Mutating a minibinder against a Methyloligella glyoxalase-like domain protein

The binder covered the exposed face of a target helix, rich in alanine and aromatic residues, and the loop at its end. The target was a glyoxalase-like domain protein from Methyloligella. All structures and binding effects here came from computation, not measurement.

Target sequence: MVKHTLPPGTPVLQPYLVVSDPDRLINFIRTVFGGTEAMRIHRPDGTVMHAEVRIGNSGVMVGGATEQDPARHTMLHVYVADLEGTFATAYAHGAEQIAPPMEAGDGDRRGGFKDPFGNEWWVAARIETLKAVEIEKRLREKAPASS

Starting binder, 92 residues: GAIEILKEIAEKIEKGEGLIKSMRKAFQVLDEQDLTEEEQRIYKRLPRYFYIFYRKNPKGVKSFEDLDEESKKAVRKFLKELKKLIKLLERK

Structure prediction before any mutation:
Amino acid sequence: MVKHTLPPGTPVLQPYLVVSDPDRLINFIRTVFGGTEAMRIHRPDGTVMHAEVRIGNSGVMVGGATEQDPARHTMLHVYVADLEGTFATAYAHGAEQIAPPMEAGDGDRRGGFKDPFGNEWWVAARIETLKAVEIEKRLREKAPASS
Amino acid sequence: GAIEILKEIAEKIEKGEGLIKSMRKAFQVLDEQDLTEEEQRIYKRLPRYFYIFYRKNPKGVKSFEDLDEESKKAVRKFLKELKKLIKLLERK
Repeated sequence: MVKHTLPPGTPVLQPYLVVSDPDRLINFIRTVFGGTEAMRIHRPDGTVMHAEVRIGNSGVMVGGATEQDPARHTMLHVYVADLEGTFATAYAHGAEQIAPPMEAGDGDRRGGFKDPFGNEWWVAARIETLKAVEIEKRLREKAPASS
Repeated sequence: GAIEILKEIAEKIEKGEGLIKSMRKAFQVLDEQDLTEEEQRIYKRLPRYFYIFYRKNPKGVKSFEDLDEESKKAVRKFLKELKKLIKLLERK
């Protein structure tokens, strides 16, 4: 017997980001990743209690920090079509560099930045789709001489 | 309003004053505006010019003259495009 169904397009697994200023984080995701707000709920004082933001075929949940549910840091990985443009926009919106975009050796170009709330965003663009055995082969070829 | 704030930001950028803070504030103000399609095309070019400057100068600089030539060019392009955007916003 079916009791209920999720709204269409709801990801079954979503990271939950809790930050001091959820409106600012939602704007960061919207501008940097092309995120779209799927829902928003406010507390009686008008602050954001909970929001859901879609990024491509996935999404994140955003909550406002309280004494009972304090802010925390999360690490996320995101594929994007325009890696350099994503980094430029992130830096323009207050992100700090962790690693510049570079070839990762696994078929991706990848880099990392920290958003204004301390969350880590590792961001990649797929250049070449490799099977695991090819990736492992390339790792062996780059290993120190003792291997 | 927003136009006056953006003009003040452009003046600070032109003088080399607080480049990172000034350019980031421009995005904060612009994010609150309803931009036309033409304005949006200009807006979308700004992050790249910011990035070219920022990657070499993540702590900023004391003066514009301390920047290398690539960074100076990027800041000048940012300023040119920002001024164009301000003019378009004024004419609405």

The binder's helix 2 presented R24, F27 and D31, and its helix 3 presented P47, F50, Y51 and Y54. Each trial mutated the incumbent, the best design so far, and was compared with it. Mutated positions always belong to the binder.

Trial 1 made R48K, F50S, Y51F and Y54D in helix 3. R48 had grazed target A88, while the three aromatics lay against target Y91, with F50 also on A92 and Y51 on A88. The set was predicted to diminish binding greatly. No reliable pose emerged, plausibly because serine and aspartate stripped away nonpolar cover for Y91.

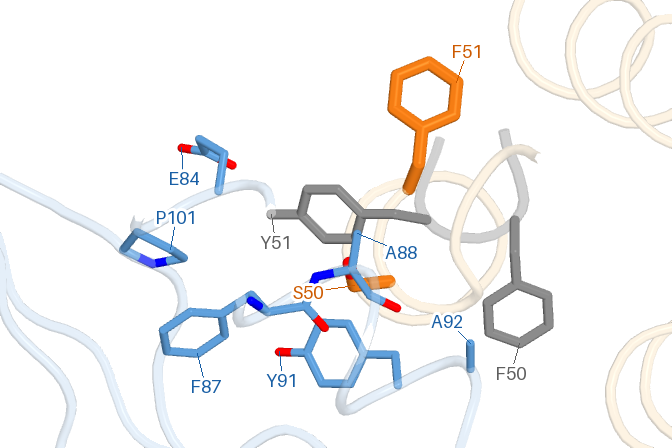
Y51F and F50S overlaid on the incumbent's pose near target A88, Y91 and A92, with old side chains gray, new ones orange and target residues blue. Here and below, any dashes link polar atoms that lie close in one sampled model; only those that persist from model to model count as bonds in the text.

Trial 2 combined R24E, F27D, P47A and Y54V. R24 had hydrogen-bonded to the backbone of target Y91 and A95, and F27 had rested on target A92 and H93, P47 on A88, and Y54 on Y91. Predicted binding diminished sharply, with no trustworthy complex. Carbonyls at a helix end suit hydrogen-bond donors, so glutamate was a likely mismatch, though two rings were also lost.

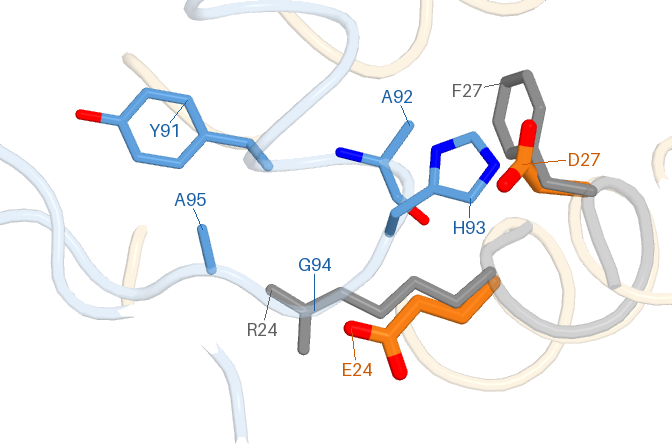
R24E and F27D overlaid on the incumbent's pose beside target Y91, A92, H93 and A95.

Trial 3 introduced A10L, R24Q, D31F and P47L. A10, in helix 1, had no regular partner. R24 had held the target backbone, D31 had hydrogen-bonded to target N27 and H93, and P47 had met A88. Binding was predicted to stay about level, so the incumbent remained. Q24 kept the bond to target Y91, F31 lay on T31 and H93, and L47 covered A88. New bonds from Y54 and R55 to target A95 and Q97 may have offset those lost.

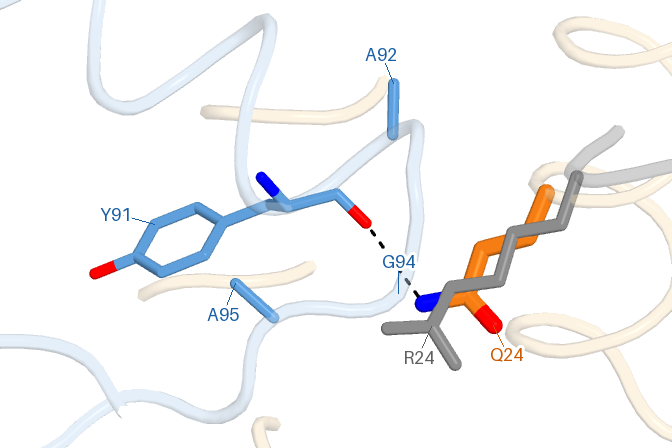
R24Q with target Y91, A92, G94 and A95.

Trial 4 tested R24V, Y43F, F50M and Y51V. Besides the backbone-bonding R24, these replaced Y43, which skimmed target H93, and two rings bordering target Y91. Together they were predicted to diminish binding severely, and the pose was uncertain. Valine has no side-chain donor to replace arginine's, and was probably too short to stand in for Y51.

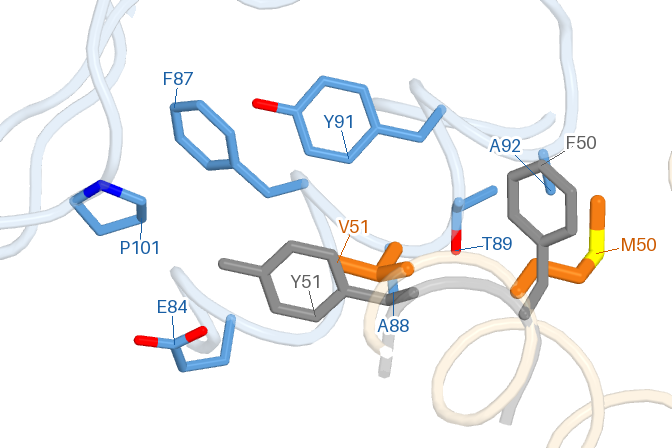
Y51V and F50M overlaid on the incumbent's pose near target A88, Y91 and A92.

Trial 5 brought R24K, F50H, Y51F and Y54H, changing the arginine at the target helix's end and all the rings around target Y91. A large fall in binding was predicted, without a credible placement. The mutations looked conservative, but lysine lacks arginine's spread of donors, and histidine is smaller and more polar than the rings it replaced; either could have mattered.

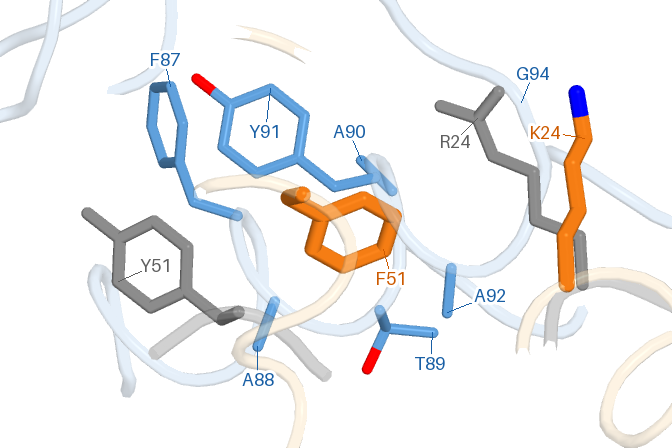
R24K and Y51F overlaid on the incumbent's pose beside target A88, Y91 and G94.

Trial 6 paired P47H with Y51N. Both original residues had touched target A88, and Y51 also Y91. The pair was predicted to diminish binding heavily. The binder found no dependable position, perhaps because polar groups made poor partners for an alanine methyl and a tyrosine ring.

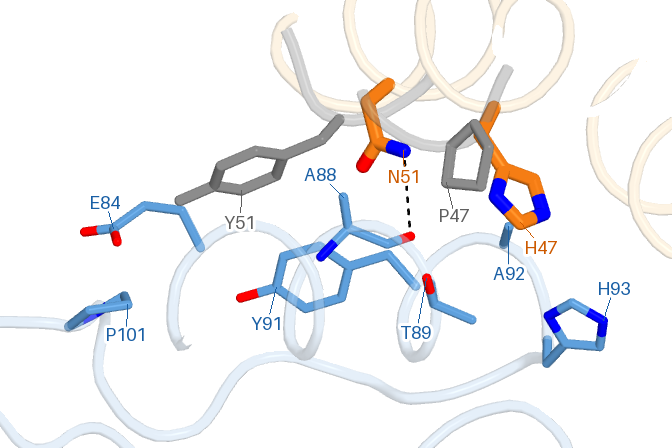
Y51N and P47H near target A88, T89 and Y91.

Trial 7 made R24Q, D31P, Y43H and F50Y. R24 and D31 had supplied hydrogen bonds, Y43 had brushed target H93, and F50 had covered target Y91 and A92. Predicted binding hardly moved, and the incumbent stayed. Q24 only grazed Y91, and P31 and H43 had no lasting contact, but Y50 remained on Y91 while Y51 added target F87 and P101. The aromatic core apparently could carry the interface without those hydrogen bonds.

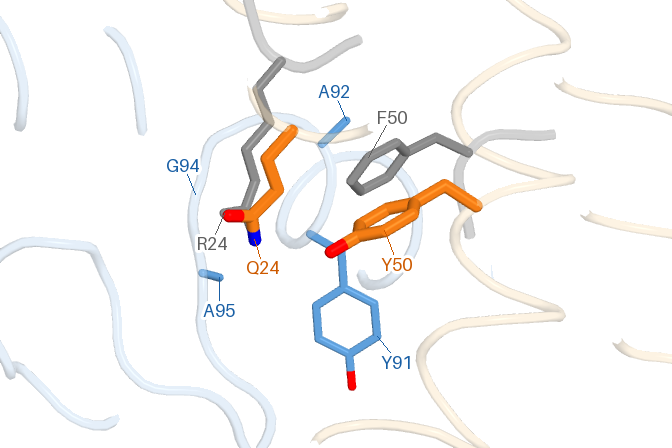
R24Q and F50Y with target Y91, A92, G94 and A95.

Trial 8 joined F27L and Y51P. F27 had lain over target A92 and H93, and Y51 over A88 and Y91. The outcome was a steep predicted loss of binding, with no reliable pose. Both mutations removed a broad ring, and proline may also have distorted helix 3.

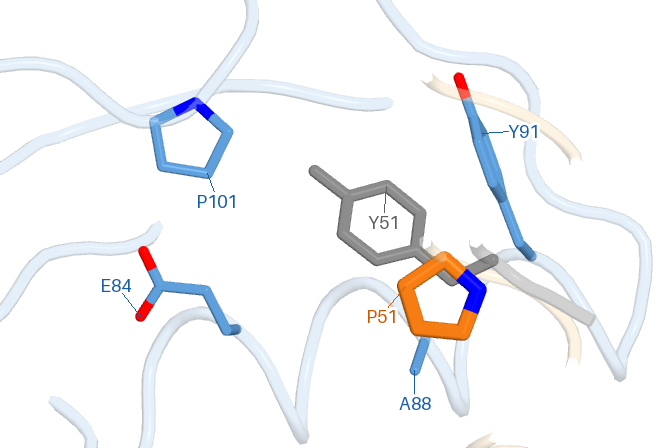
Y51P near target E84, A88, Y91 and P101.

Trial 9 changed F53M in helix 3 and L82F in helix 4, where neither residue had steadily touched the target. The pair was predicted to boost binding, and both mutations entered the incumbent. The new side chains also stayed off the target, so direct contacts did not explain the gain. Altered packing within the binder was one possibility.

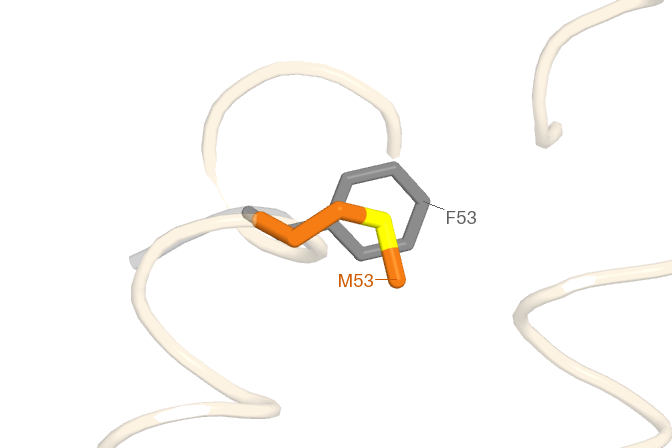
F53M, with no target residue near enough to draw.

Trial 10 applied F27L, Q28N, R48E and Y54F. F27 had met target A92 and H93, Q28 had skimmed the target's R24, R48 now leaned on target E84, and Y54 on Y91. Binding was predicted to diminish drastically, and no convincing complex formed. Glutamate beside E84 could have been repelled, although losing the F27 ring or Y54 hydroxyl might also have contributed.

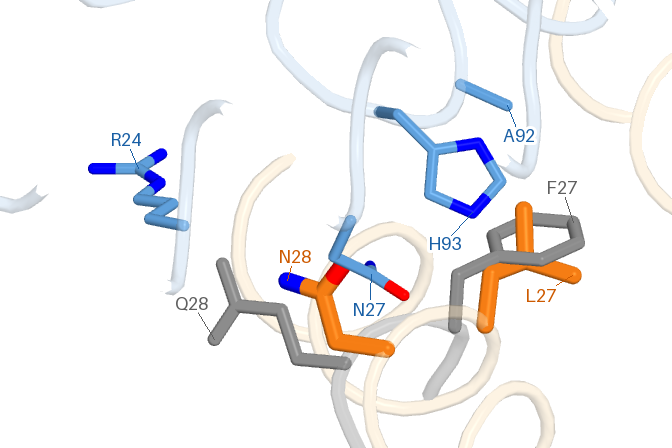
F27L and Q28N beside target R24, N27, A92 and H93.

Trial 11 combined Y43H and R48S. Y43 had lightly touched target T31 and H93, and R48 had rested against E84. These mutations were predicted to diminish binding substantially. H43 had no steady partner, S48 merely brushed target A88, and D31 no longer lay against target N27. Since Y43H had been tolerated in trial 7, losing the positive charge near E84 seemed the likelier cause.

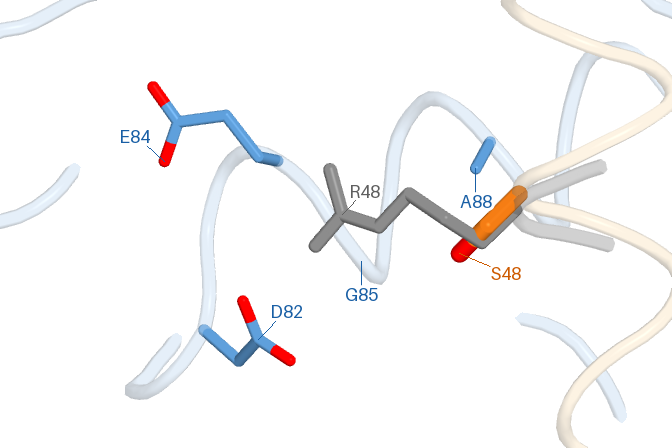
R48S with target D82, E84, G85 and A88.

Trial 12 introduced R24N, D31Y, P47R and Y54S. R24 had bonded to the target backbone and D31 to target N27 and H93, while P47 sat on A88 and T89, and Y54 on Y91. Predicted binding was greatly diminished, and the pose was unresolved. Asparagine and serine may have fallen short of their partners, while arginine put a bulky charge over A88.

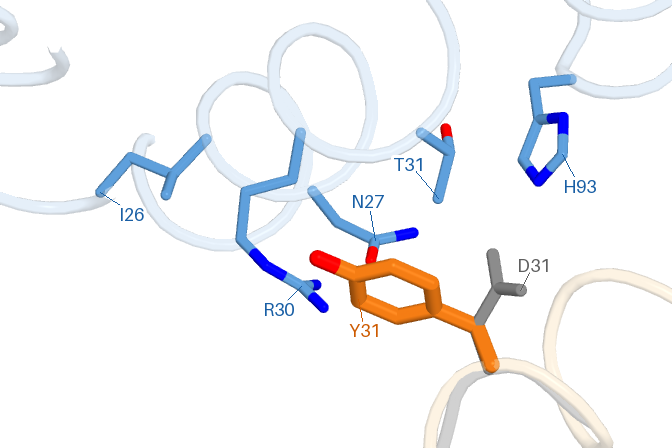
D31Y overlaid on the incumbent's pose near target N27, T31 and H93.

Trial 13 tested F27L, P47G, R48E and F50L. The old residues had tracked the target helix: R48 at E84, P47 at A88 and T89, F50 at Y91 and A92, and F27 at A92 and H93. The combination was predicted to diminish binding markedly. No firm pose remained, consistent with thinner nonpolar cover and like charges meeting at E84.

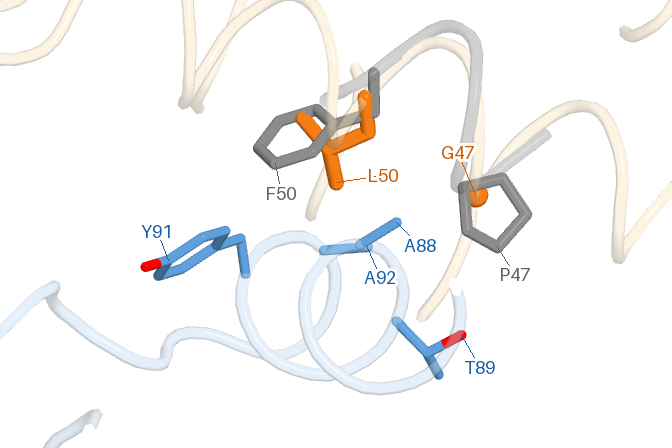
P47G and F50L overlaid on the incumbent's pose beside target A88, T89, Y91 and A92.

Trial 14 made R24S, D31E, F50W and Y51F, replacing the hydrogen-bonding partners of the target backbone and H93, and two rings on target Y91. A major drop in binding was predicted, with no believable placement. Keeping aromatics was evidently not enough. Tryptophan may have crowded the site, or the arginine and the tyrosine hydroxyl may have been missed.

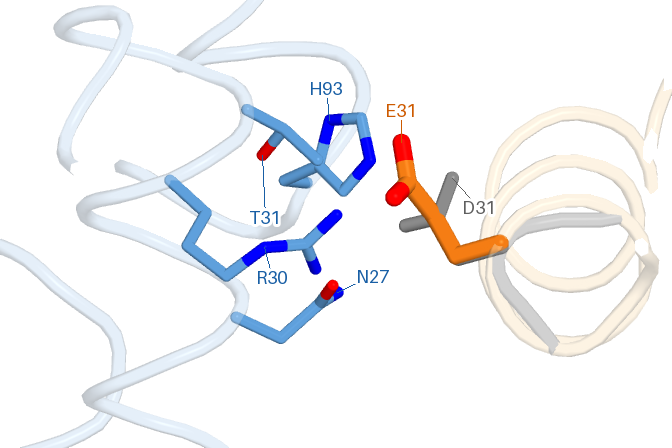
D31E overlaid on the incumbent's pose near target N27, T31 and H93.

Trial 15 brought S22N, R41E, P47L and K92R. Only P47 had consistently touched the target, at A88 and T89; the others sat in helix 2, helix 3 and the tail. The set was predicted to boost binding, and all four mutations were carried forward. L47 lay on target A88, R24 added A92, and Y51 spread onto E84 and F87, while F27 left H93 and D31 left N27. Leucine may have reseated helix 3, but it had also appeared in the neutral trial 3 and could not take sole credit.

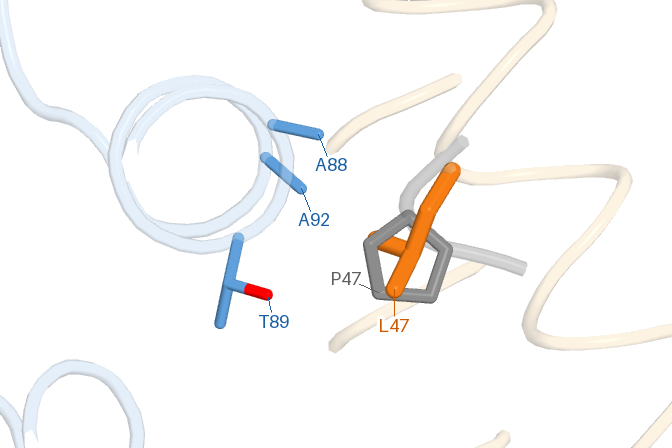
P47L with target A88, T89 and A92.

Trial 16 paired D31L with Y43H. D31 had hydrogen-bonded to target H93, which Y43 just reached. Predicted binding was essentially unchanged, and neither mutation was kept. L31 rested against H93, while H43 made no regular contact. Nonpolar contact seemed able to replace the hydrogen bond at this edge.

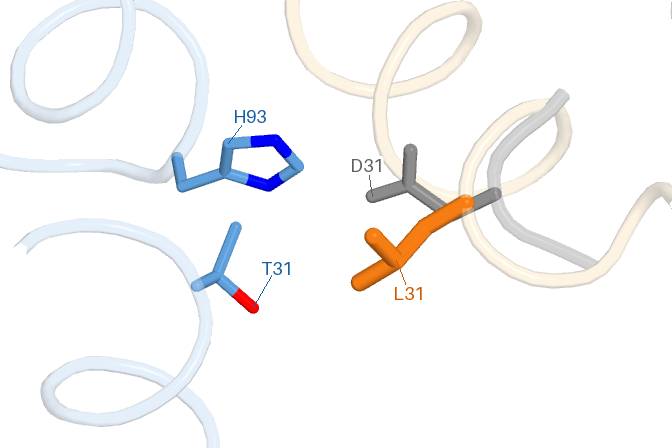
D31L beside target T31 and H93.

Trial 17 combined D31E, Y43H, Y51D and Y54A. D31 and Y43 had bordered target H93, Y51 had spanned E84, F87, A88 and Y91, and Y54 had flanked Y91. Together they were predicted to diminish binding profoundly, leaving no reliable pose. Removing both tyrosines probably uncovered the nonpolar patch, and aspartate brought a negative charge toward E84.

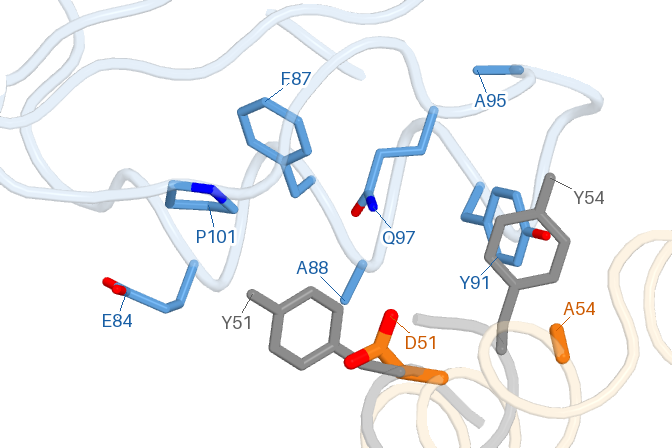
Y51D and Y54A near target E84, F87, A88 and Y91.

Trial 18 made D31R and L47G. D31 had bonded to target H93, and L47 had covered A88. Binding was predicted to diminish by a wide margin. R31 still bonded to H93 and lay against it, but G47 scarcely reached A88, and R24 lost target A92 even as Y51 gained P101. Glycine, which lacks a side chain and weakens helices, was the likelier culprit, though it was not tested alone.

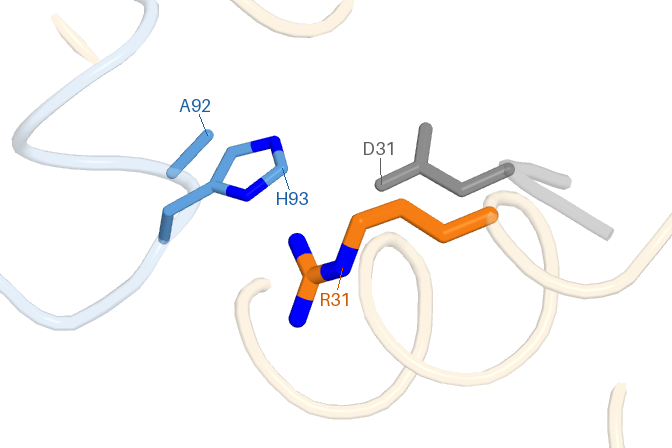
D31R with target A92 and H93.

The best design was that of trial 15, carrying S22N, R41E, P47L, F53M, L82F and K92R. It had a confidently modelled interface and was predicted to bind far better than the start.

Final binder: GAIEILKEIAEKIEKGEGLIKNMRKAFQVLDEQDLTEEEQEIYKRLLRYFYIMYRKNPKGVKSFEDLDEESKKAVRKFLKEFKKLIKLLERR

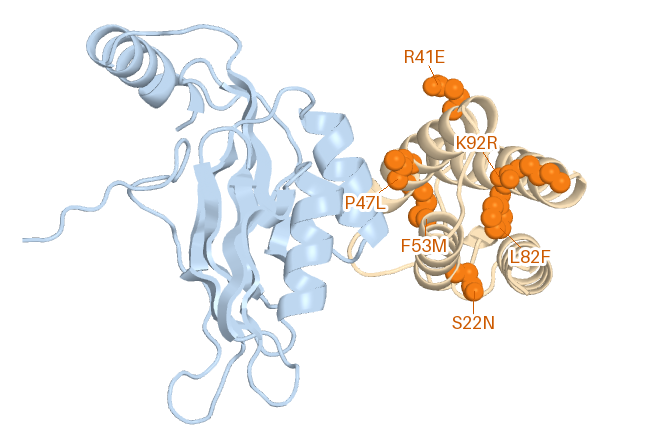
The final complex, with the target pale blue, the binder pale orange and side chains that differ from the start as orange spheres.

The predictions favored aromatic cover for the target helix: F50, Y51 and Y54 around target Y91, with Y51 extending to E84, F87 and A88, and F27 on A92. Tyrosine was tolerated at binder position 50, but every variant altering F27, Y51 or Y54 fared far worse, always alongside other mutations. Target A88 suited leucine or proline at position 47. The backbone of target Y91 and A95 suited a long donor at position 24, arginine or possibly glutamine, while binder R55 and P58 met target Q97. Position 31, beside target H93, was more permissive, accepting aspartate, leucine, phenylalanine or proline. The predictions argued against small or polar replacements for the rings, glycine or charge over A88, and giving up binder R48 near target E84, especially for an acid.